The target was a GTP-binding protein.

Target sequence: MKKEKPDNVVFSEEKGYNASLLPYATSVGAPVIKTDDVVAWKIRGIHNVNKEFENKFNELKQQYQKLMLEYEWNEMVYNAKFSFEPVIGEIYHLYTGHDGINFLSLISPQEWNKEHIATFKLNSDKKWLILNEKDDSFS

Starting binder sequence: DEEDFDYDWKYESKERMKKLLKELREKFEELFDKFIEKFENDDYDEYFEEVVDKYYESLQKILKKIDEFEEKI

The two are predicted to dock like this:
């Protein structure tokens, strides 16, 4: 029996060995040696699967967030005030109006001082596509 | 009439969104099922159960958010 610790479990130096110092790894002799290395191997395998799962899970969450935001943007535009019929393919800007009622306008945020929410383009399915229009952050 | 324009979008958008949300729920559930299959025959049950419980809670939270959104629209 080894005095302080087995240098190793099942491998290395004495270890091409055929005769481990134990006759067979029955639970009689020293089951601890086998369990520590197996547990570490399993934990590493679980970590790899966890990483793959987390990545795919986060991708699905991002897909959900995109769908939700797209729907909410379209709801916001359709609930906004506009006194004209929007033209497919034309760009419109959404603003916060007085009393908190949003309104849609052709006037761009650079042309006046209104509180700009977002910019949209109407497609042929009557869906509002958000455009990432912002003033350059360069001051 | 503007009401006809607005009505058509709202109806079609709701129906399409509900289909997409259903597909997304199925993808979340399938992902979790595939995760469980990788560990179902593992002899290290204690660690496996903790990991499974953690991800099951995450799954239930996101499915609940999706259901709440679907009810709102």

All structures and effects on binding described here were computed, and none was tested experimentally.

## Variant 1: K10F+F48D

Neither K10, in the binder's first helix, nor F48, in its loop, had a steady target contact. Predicted binding showed a large loss relative to the parent sequence, the best design so far. F10 reached target Y71 and E75 and D48 made no lasting contact, but the binder shifted, and its W9 and L24 lost target E75 and Q63, respectively. The shift may have outweighed the new aromatic contact.

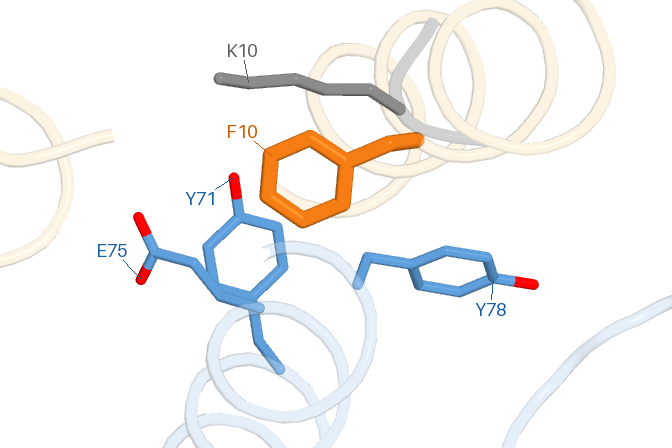
K10F beside target Y71, E75 and Y78, with the old side chain gray, the new one orange and target residues blue. Here and below, any dashes link polar atoms that lie close in one sampled model; the text follows the consensus of the predictions, so the two can differ.

## Variant 2: L31A+K38R+Y55F

Binder L31 lay against target F53, K56, F57 and L60, and binder K38 touched V49 and formed a salt bridge with E52. Y55, in the second helix, met target N50, F53 and E54, hydrogen-bonding to the last. When these changes were modeled, the complex was strongly destabilized. No reliable placement emerged. Shortening L31 plausibly removed hydrophobic packing, although its effect was not isolated.

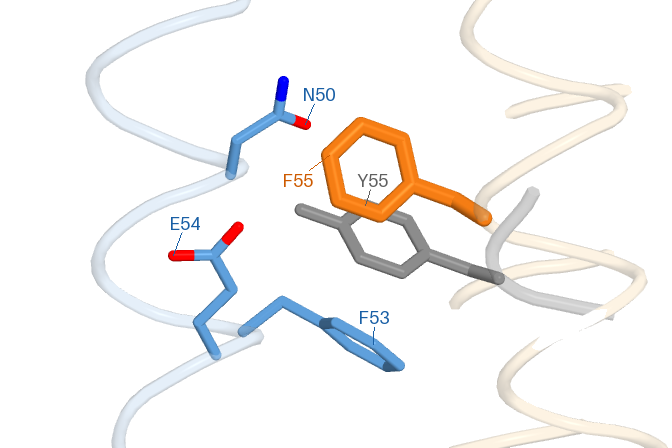
Y55F, overlaid on the parent's pose, with target N50, F53 and E54.

## Variant 3: L21A+K38L+V51W

Binder L21 contacted target Y64, K38 paired with target E52, and V51 grazed target N50. The changes sharply reduced predicted binding. The binder's position was too uncertain to assign contacts, but a lost salt bridge, reduced packing or crowding by tryptophan could each have contributed.

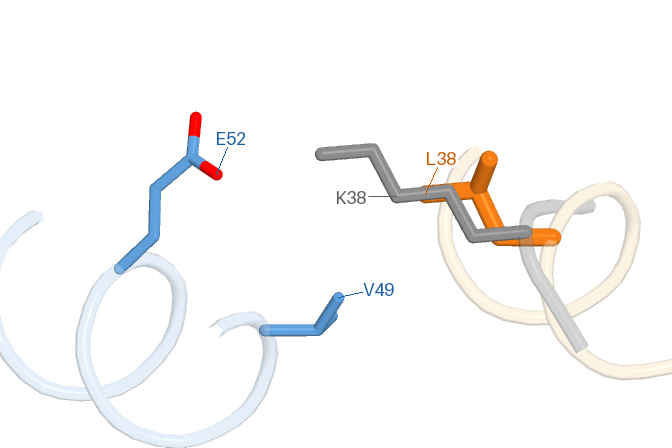
K38L, overlaid on the parent's pose, with target V49 and E52.

## Variant 4: S13A+F35Y

In the first helix, S13 touched target Y71, and F35 rested on target V49 and F53. Predicted affinity increased, and this variant became the parent sequence. Y35 kept the ring contacts and added a hydrogen bond to target N50, while A13 only brushed Y71. Binder F32 also engaged target F53 and F57. Tyrosine probably suited this boundary between nonpolar and polar surface, though alanine's preference for helices may also have helped.

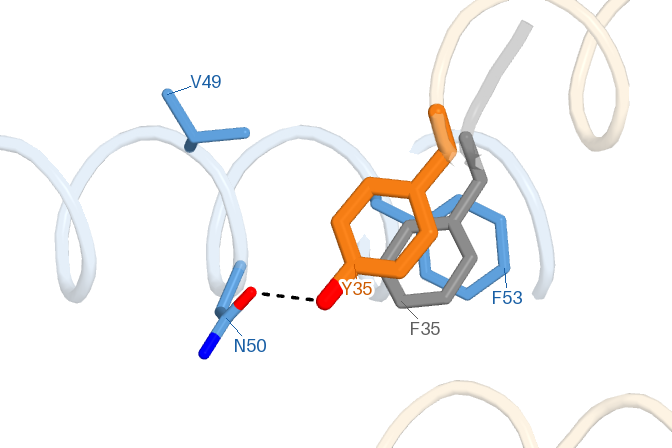
F35Y with target V49, N50 and F53.

## Variant 5: Y44F+I62K

Binder loop residue Y44 contacted target K42 and I46, and second-helix I62 contacted target K61 and Y64. Computed binding fell far below that of the parent sequence. The model found no dependable binding position. A lysine at 62 would have brought positive charge near target K61 and removed a hydrophobic partner for Y64, a possible cause.

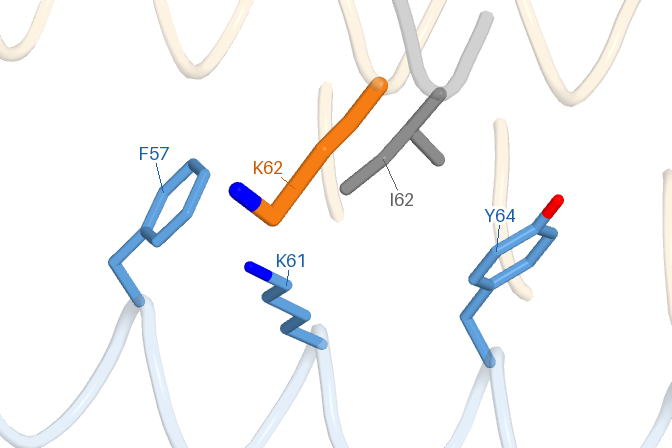
I62K, overlaid on the parent's pose, with target F57, K61 and Y64.

## Variant 6: D6Y+W9G+K27Q

Binder D6 grazed target Y78, W9 lay against target N74 and Y78, and K27 touched target L60. The modeled complex was essentially unaffected in stability, and the parent sequence was retained. G9 made only faint contact, but Y6 settled against Y78 and Q27 kept L60. The new ring, along with fresh contacts from binder F5 to target L122 and W128, may have offset the missing tryptophan.

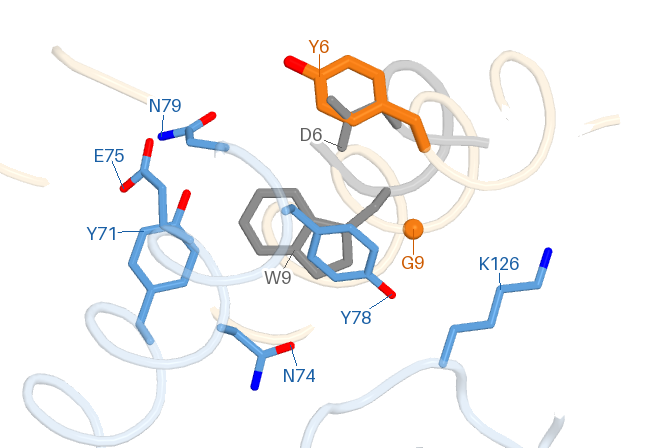
W9G and D6Y near target N74, Y78 and K126.

## Variant 7: K10F+E12Q+L20E

Binder K10 only brushed target N79, E12 had no persistent contact, and L20 touched target L67. These changes boosted predicted binding and were carried forward. F10 spread across target Y71, N74, E75 and Y78, and Q12 met target K126. E20 kept L67 and formed a salt bridge with target K127, despite lying near the negative E70. Aromatic packing and charge pairing probably both contributed. K10F had also been part of the loss in variant 1, so its value may have depended on the surrounding sequence.

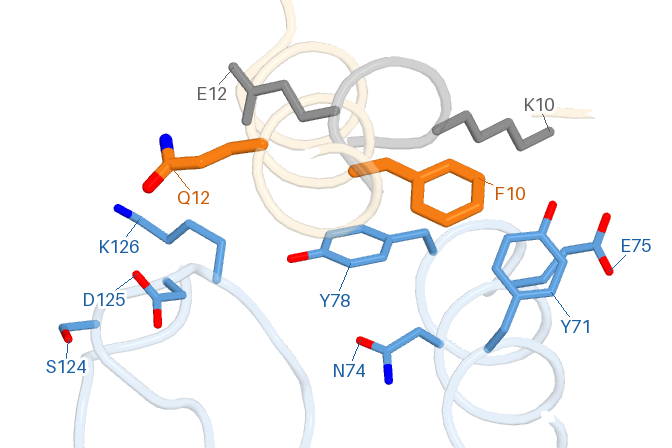
K10F and E12Q with target Y71, N74, E75, Y78 and K126.

## Variant 8: W9P+F32I+Y44L

Binder W9 now contacted target Y78, E85, P86, L122 and K126. F32 met target F53 and F57, and Y44 met target K42 and I46. Predicted affinity decreased relative to the parent sequence. P9 kept only Y78, gaining a backbone hydrogen bond to it, I32 kept only F53, and L44 lost steady contact. Removing these rings together probably thinned the interface, and proline may have strained the helix.

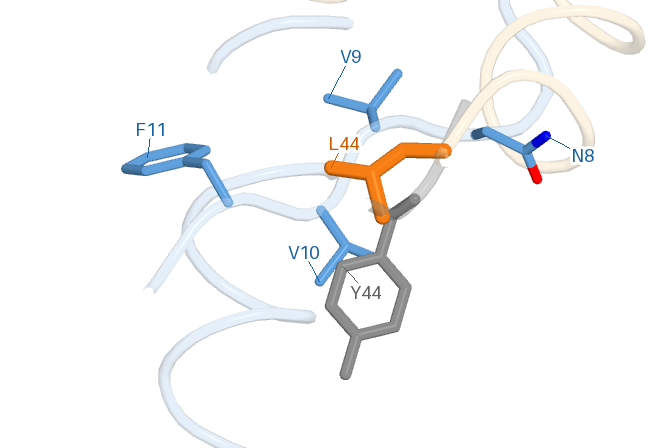
Y44L, with the parent overlaid on the new pose, near target N8, V9, V10 and F11.

## Variant 9: F10S+F32L

Binder F10 covered target Y71, N74, E75 and Y78, while F32 adjoined target F53 and F57. The predicted result was a large loss of binding. S10 reached only Y78, L32 had no stable partner, and the binder shifted. The smaller side chains apparently could not span these aromatic patches.

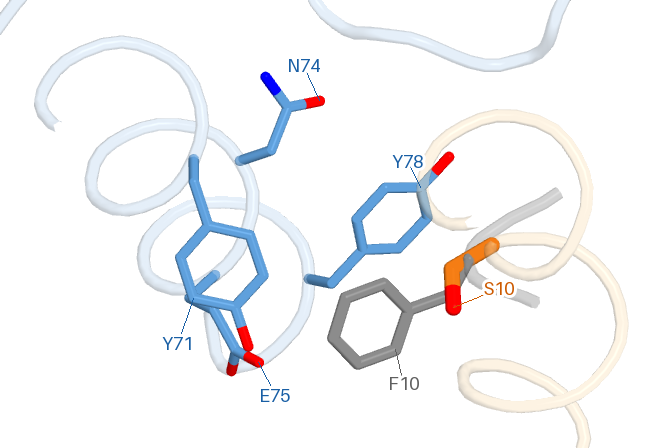
F10S with target Y71, N74, E75 and Y78.

## Variant 10: F32M+L59A

Binder F32 contacted target F53 and F57, and second-helix L59 lightly touched F57. When the pair was modeled, the complex was destabilized. M32 retained only F53, A59 remained marginal, and the binder moved, separating its Y35 from target N50. With F10 intact, the loss suggested that the ring at 32 helped seat the binder, although L59A could have shared responsibility.

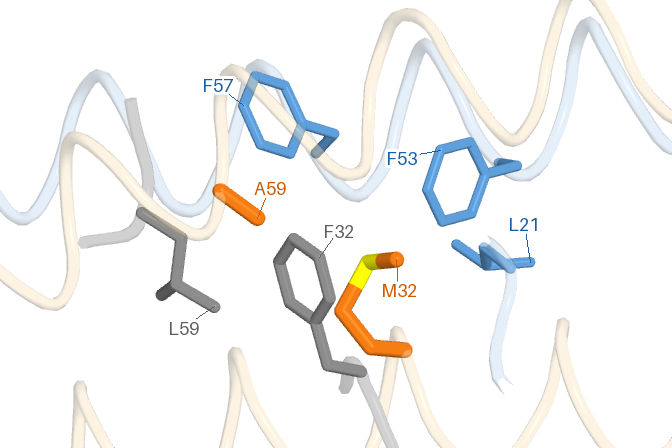
F32M and L59A with target L21, F53 and F57.

## Variant 11: Y44F+I62Y+I73L

Binder Y44 touched target K42 and I46, I62 touched target Y64, and the terminal I73 touched target Y71. The changes left predicted binding about as it was and were not kept. F44 retained I46, Y62 met both K61 and Y64, and L73 retained Y71. Each remained largely hydrophobic, which probably explained the tolerance. This also made I62K the likelier cause of the loss in variant 5, though the parents differed.

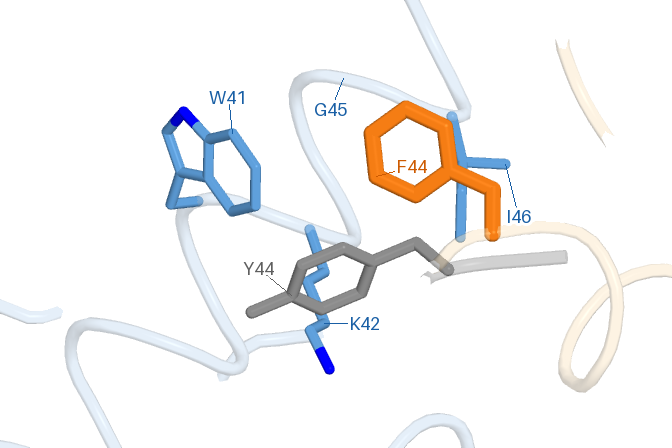
Y44F, with the parent overlaid on the new pose, beside target W41, K42, G45 and I46.

## Variant 12: A13Q+Y55F+I66V

Binder A13 sat against target K127, Y55 against target F53, E54 and F57, and I66 against target Y64. Predicted affinity decreased steeply. Q13 hydrogen-bonded to the backbone of target D125, but F55 kept only F57 and V66 fell out of contact. The binder shifted, and its W9 lost target E85 and P86. The longer residue at 13 may have displaced the first helix while the shorter one at 66 weakened packing.

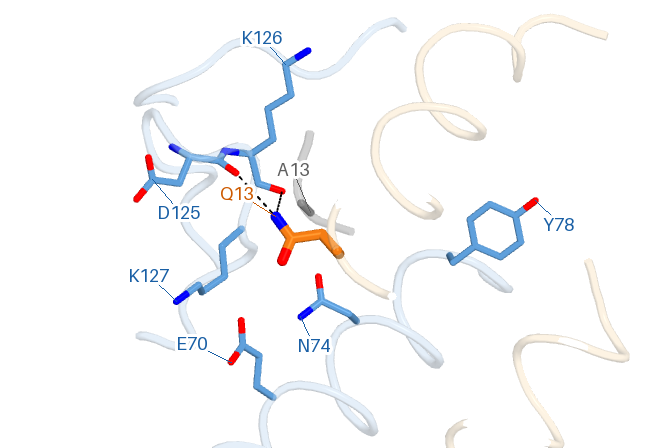
A13Q near target Y78, D125, K126 and K127.

## Variant 13: Y35L+F48N

Binder Y35 contacted target V49 and F53 and hydrogen-bonded to N50, which binder F48 grazed. Computed binding was on a par with the parent sequence, which was retained. L35 kept only F53, and N48 made no steady contact. A salt bridge from binder K38 to target E52 and contact between binder L21 and target Y64 may have compensated. The Y35 hydrogen bond thus appeared dispensable here.

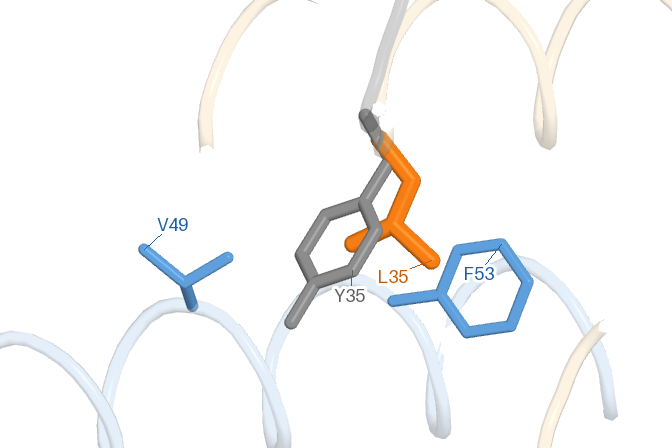
Y35L, with the parent overlaid on the new pose, beside target V49 and F53.

## Variant 14: L24Y+L59N+I73L

Binder L24 nestled among target L60, Q63 and Y64, L59 skimmed target F57, and I73 touched target Y71. The modeled complex was greatly destabilized. The binder took a different position, with Y24 on target F53 and K56, N59 near N50 and L73 on Y64. Because I73L had been tolerated earlier, the likelier causes were a ring too bulky for the leucine site or the polar residue at 59.

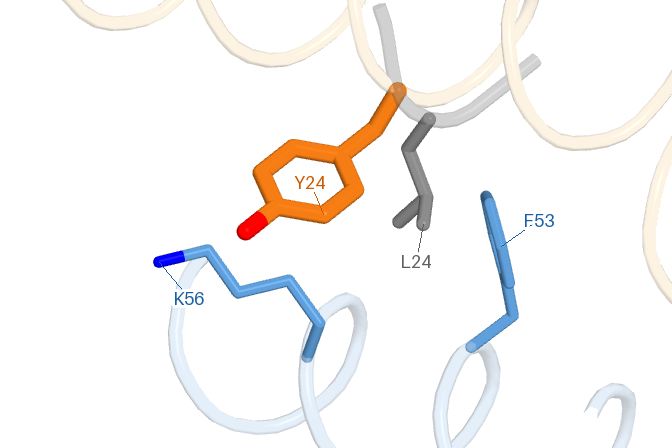
L24Y, with the parent overlaid on the new pose, beside target F53 and K56.

## Variant 15: L31I+Y44A+L59Q

Binder L31 contacted target F53, K56, F57 and L60, Y44 contacted target K42 and I46, and L59 was peripheral. Predicted binding remained roughly unchanged, and the variant was not adopted. The binder nevertheless bound in another arrangement, with I31 on target V49 and F53, A44 detached and Q59 grazing N50. The contacts did not explain the parity, which said little about tolerance in the original arrangement.

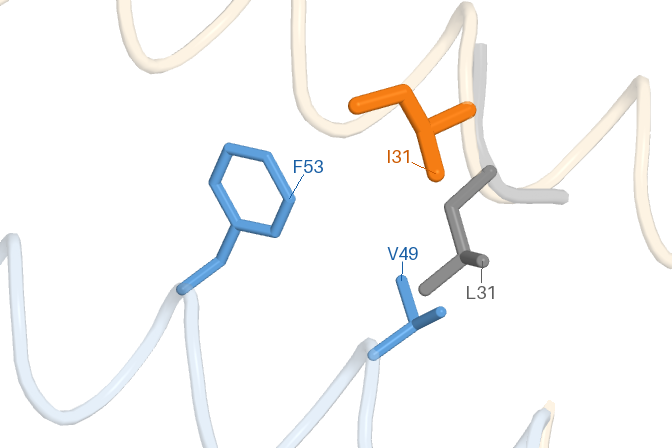
L31I, with the parent overlaid on the new pose, beside target V49 and F53.

## Variant 16: F10I+K14H

Binder F10 spanned target Y71, N74, E75 and Y78, and K14 also leaned on Y71. Predicted affinity dropped below that of the parent sequence. I10 reached only Y78, H14 lost contact, and binder W9 withdrew from target E85 and P86. Like serine, isoleucine seemed unable to replace the broad, flat ring, although neither was tested alone.

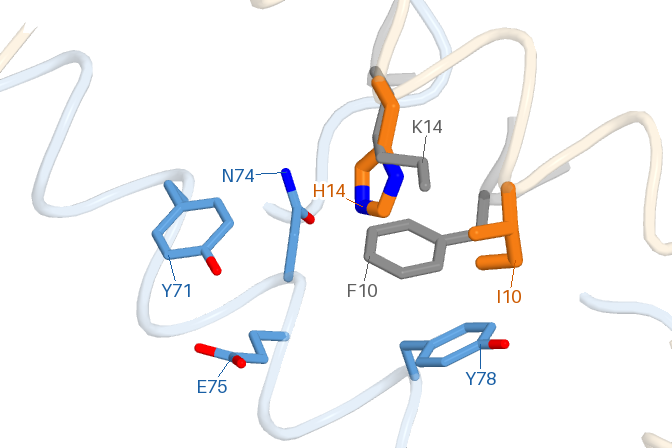
F10I and K14H with target Y71, N74, E75 and Y78.

## Variant 17: E46L+Y55F

Binder loop residue E46 had no steady target contact, whereas Y55 met target F53, E54 and F57. The predicted result was near parity, so the parent sequence stayed. L46 remained unengaged and F55 kept only E54, while new contacts from binder L21 and F28 may have balanced those lost. The hydroxyl at 55 appeared nonessential, pointing to the accompanying changes in variants 2 and 12.

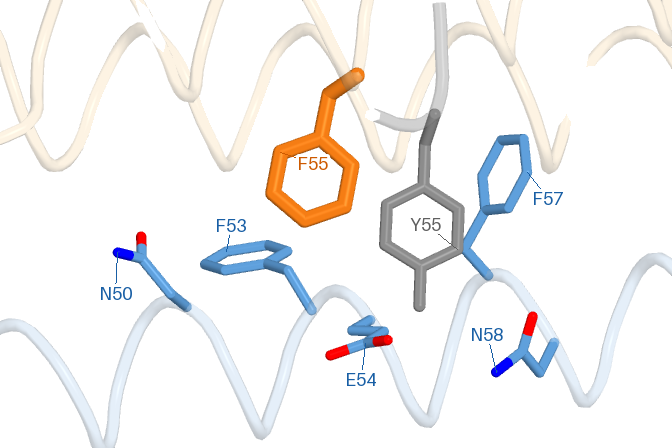
Y55F with target N50, F53, E54, F57 and N58.

## Variant 18: R16S+M17I+F48D

Binder R16 formed a salt bridge with target D125 but lay near the positive K127. M17 contacted target Y71, N74 and K127, and F48 brushed target N50. When the changes were modeled, the complex was stabilized, and they were kept. S16 still touched D125 and K127, I17 retained Y71 and K127, and D48 had no steady contact. The binder shifted, bringing its D6, L21 and F28 against target Y78, Y64 and K61, respectively. Relief of charge repulsion may have outweighed the lost salt bridge, but no change was isolated.

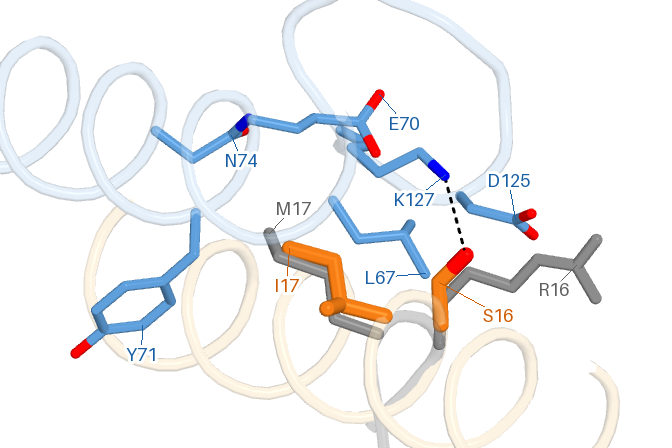
M17I and R16S with target L67, Y71, N74, D125 and K127.

## Final design and target preferences

Variant 18 was the best design, with a confidently modeled interface and far stronger predicted binding than the start. It carried K10F, E12Q, S13A, R16S, M17I, L20E, F35Y and F48D, including both changes that had fared poorly together in variant 1.

Final binder sequence: DEEDFDYDWFYQAKESIKKELKELREKFEELFDKYIEKFENDDYDEYDEEVVDKYYESLQKILKKIDEFEEKI

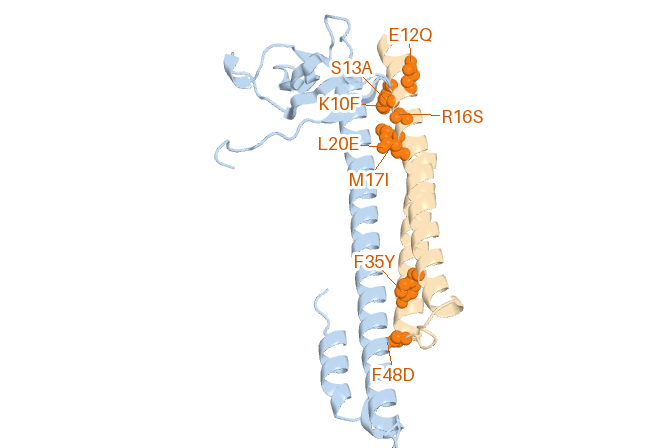
The final complex, with the target pale blue, the binder pale orange and side chains that differ from the start as orange spheres.

The predictions favored broad hydrophobic coverage of the target's helical face. At one end, binder F10 covered target Y71 through Y78, with F5 and W9 extending toward E85 and P86. In the middle, binder L21, L24, F28 and L31 lined target F53 through L67, while I62, I66 and F69 surrounded Y64. At the other end, F32 met target F53, and Y35 met V49, N50 and F53, though leucine at 35 was tolerated. Near target K127, the models favored small neutral residues at binder positions 13 and 16 and a glutamate at 20.

Since changes always came in groups, the cautions were inferences. The predictions argued against replacing the rings at binder positions 10 and 32, shortening the hydrophobic residues at 21, 31 and 66, enlarging 13 or 24, placing proline at 9, and putting positive charge beside target K61 or K127.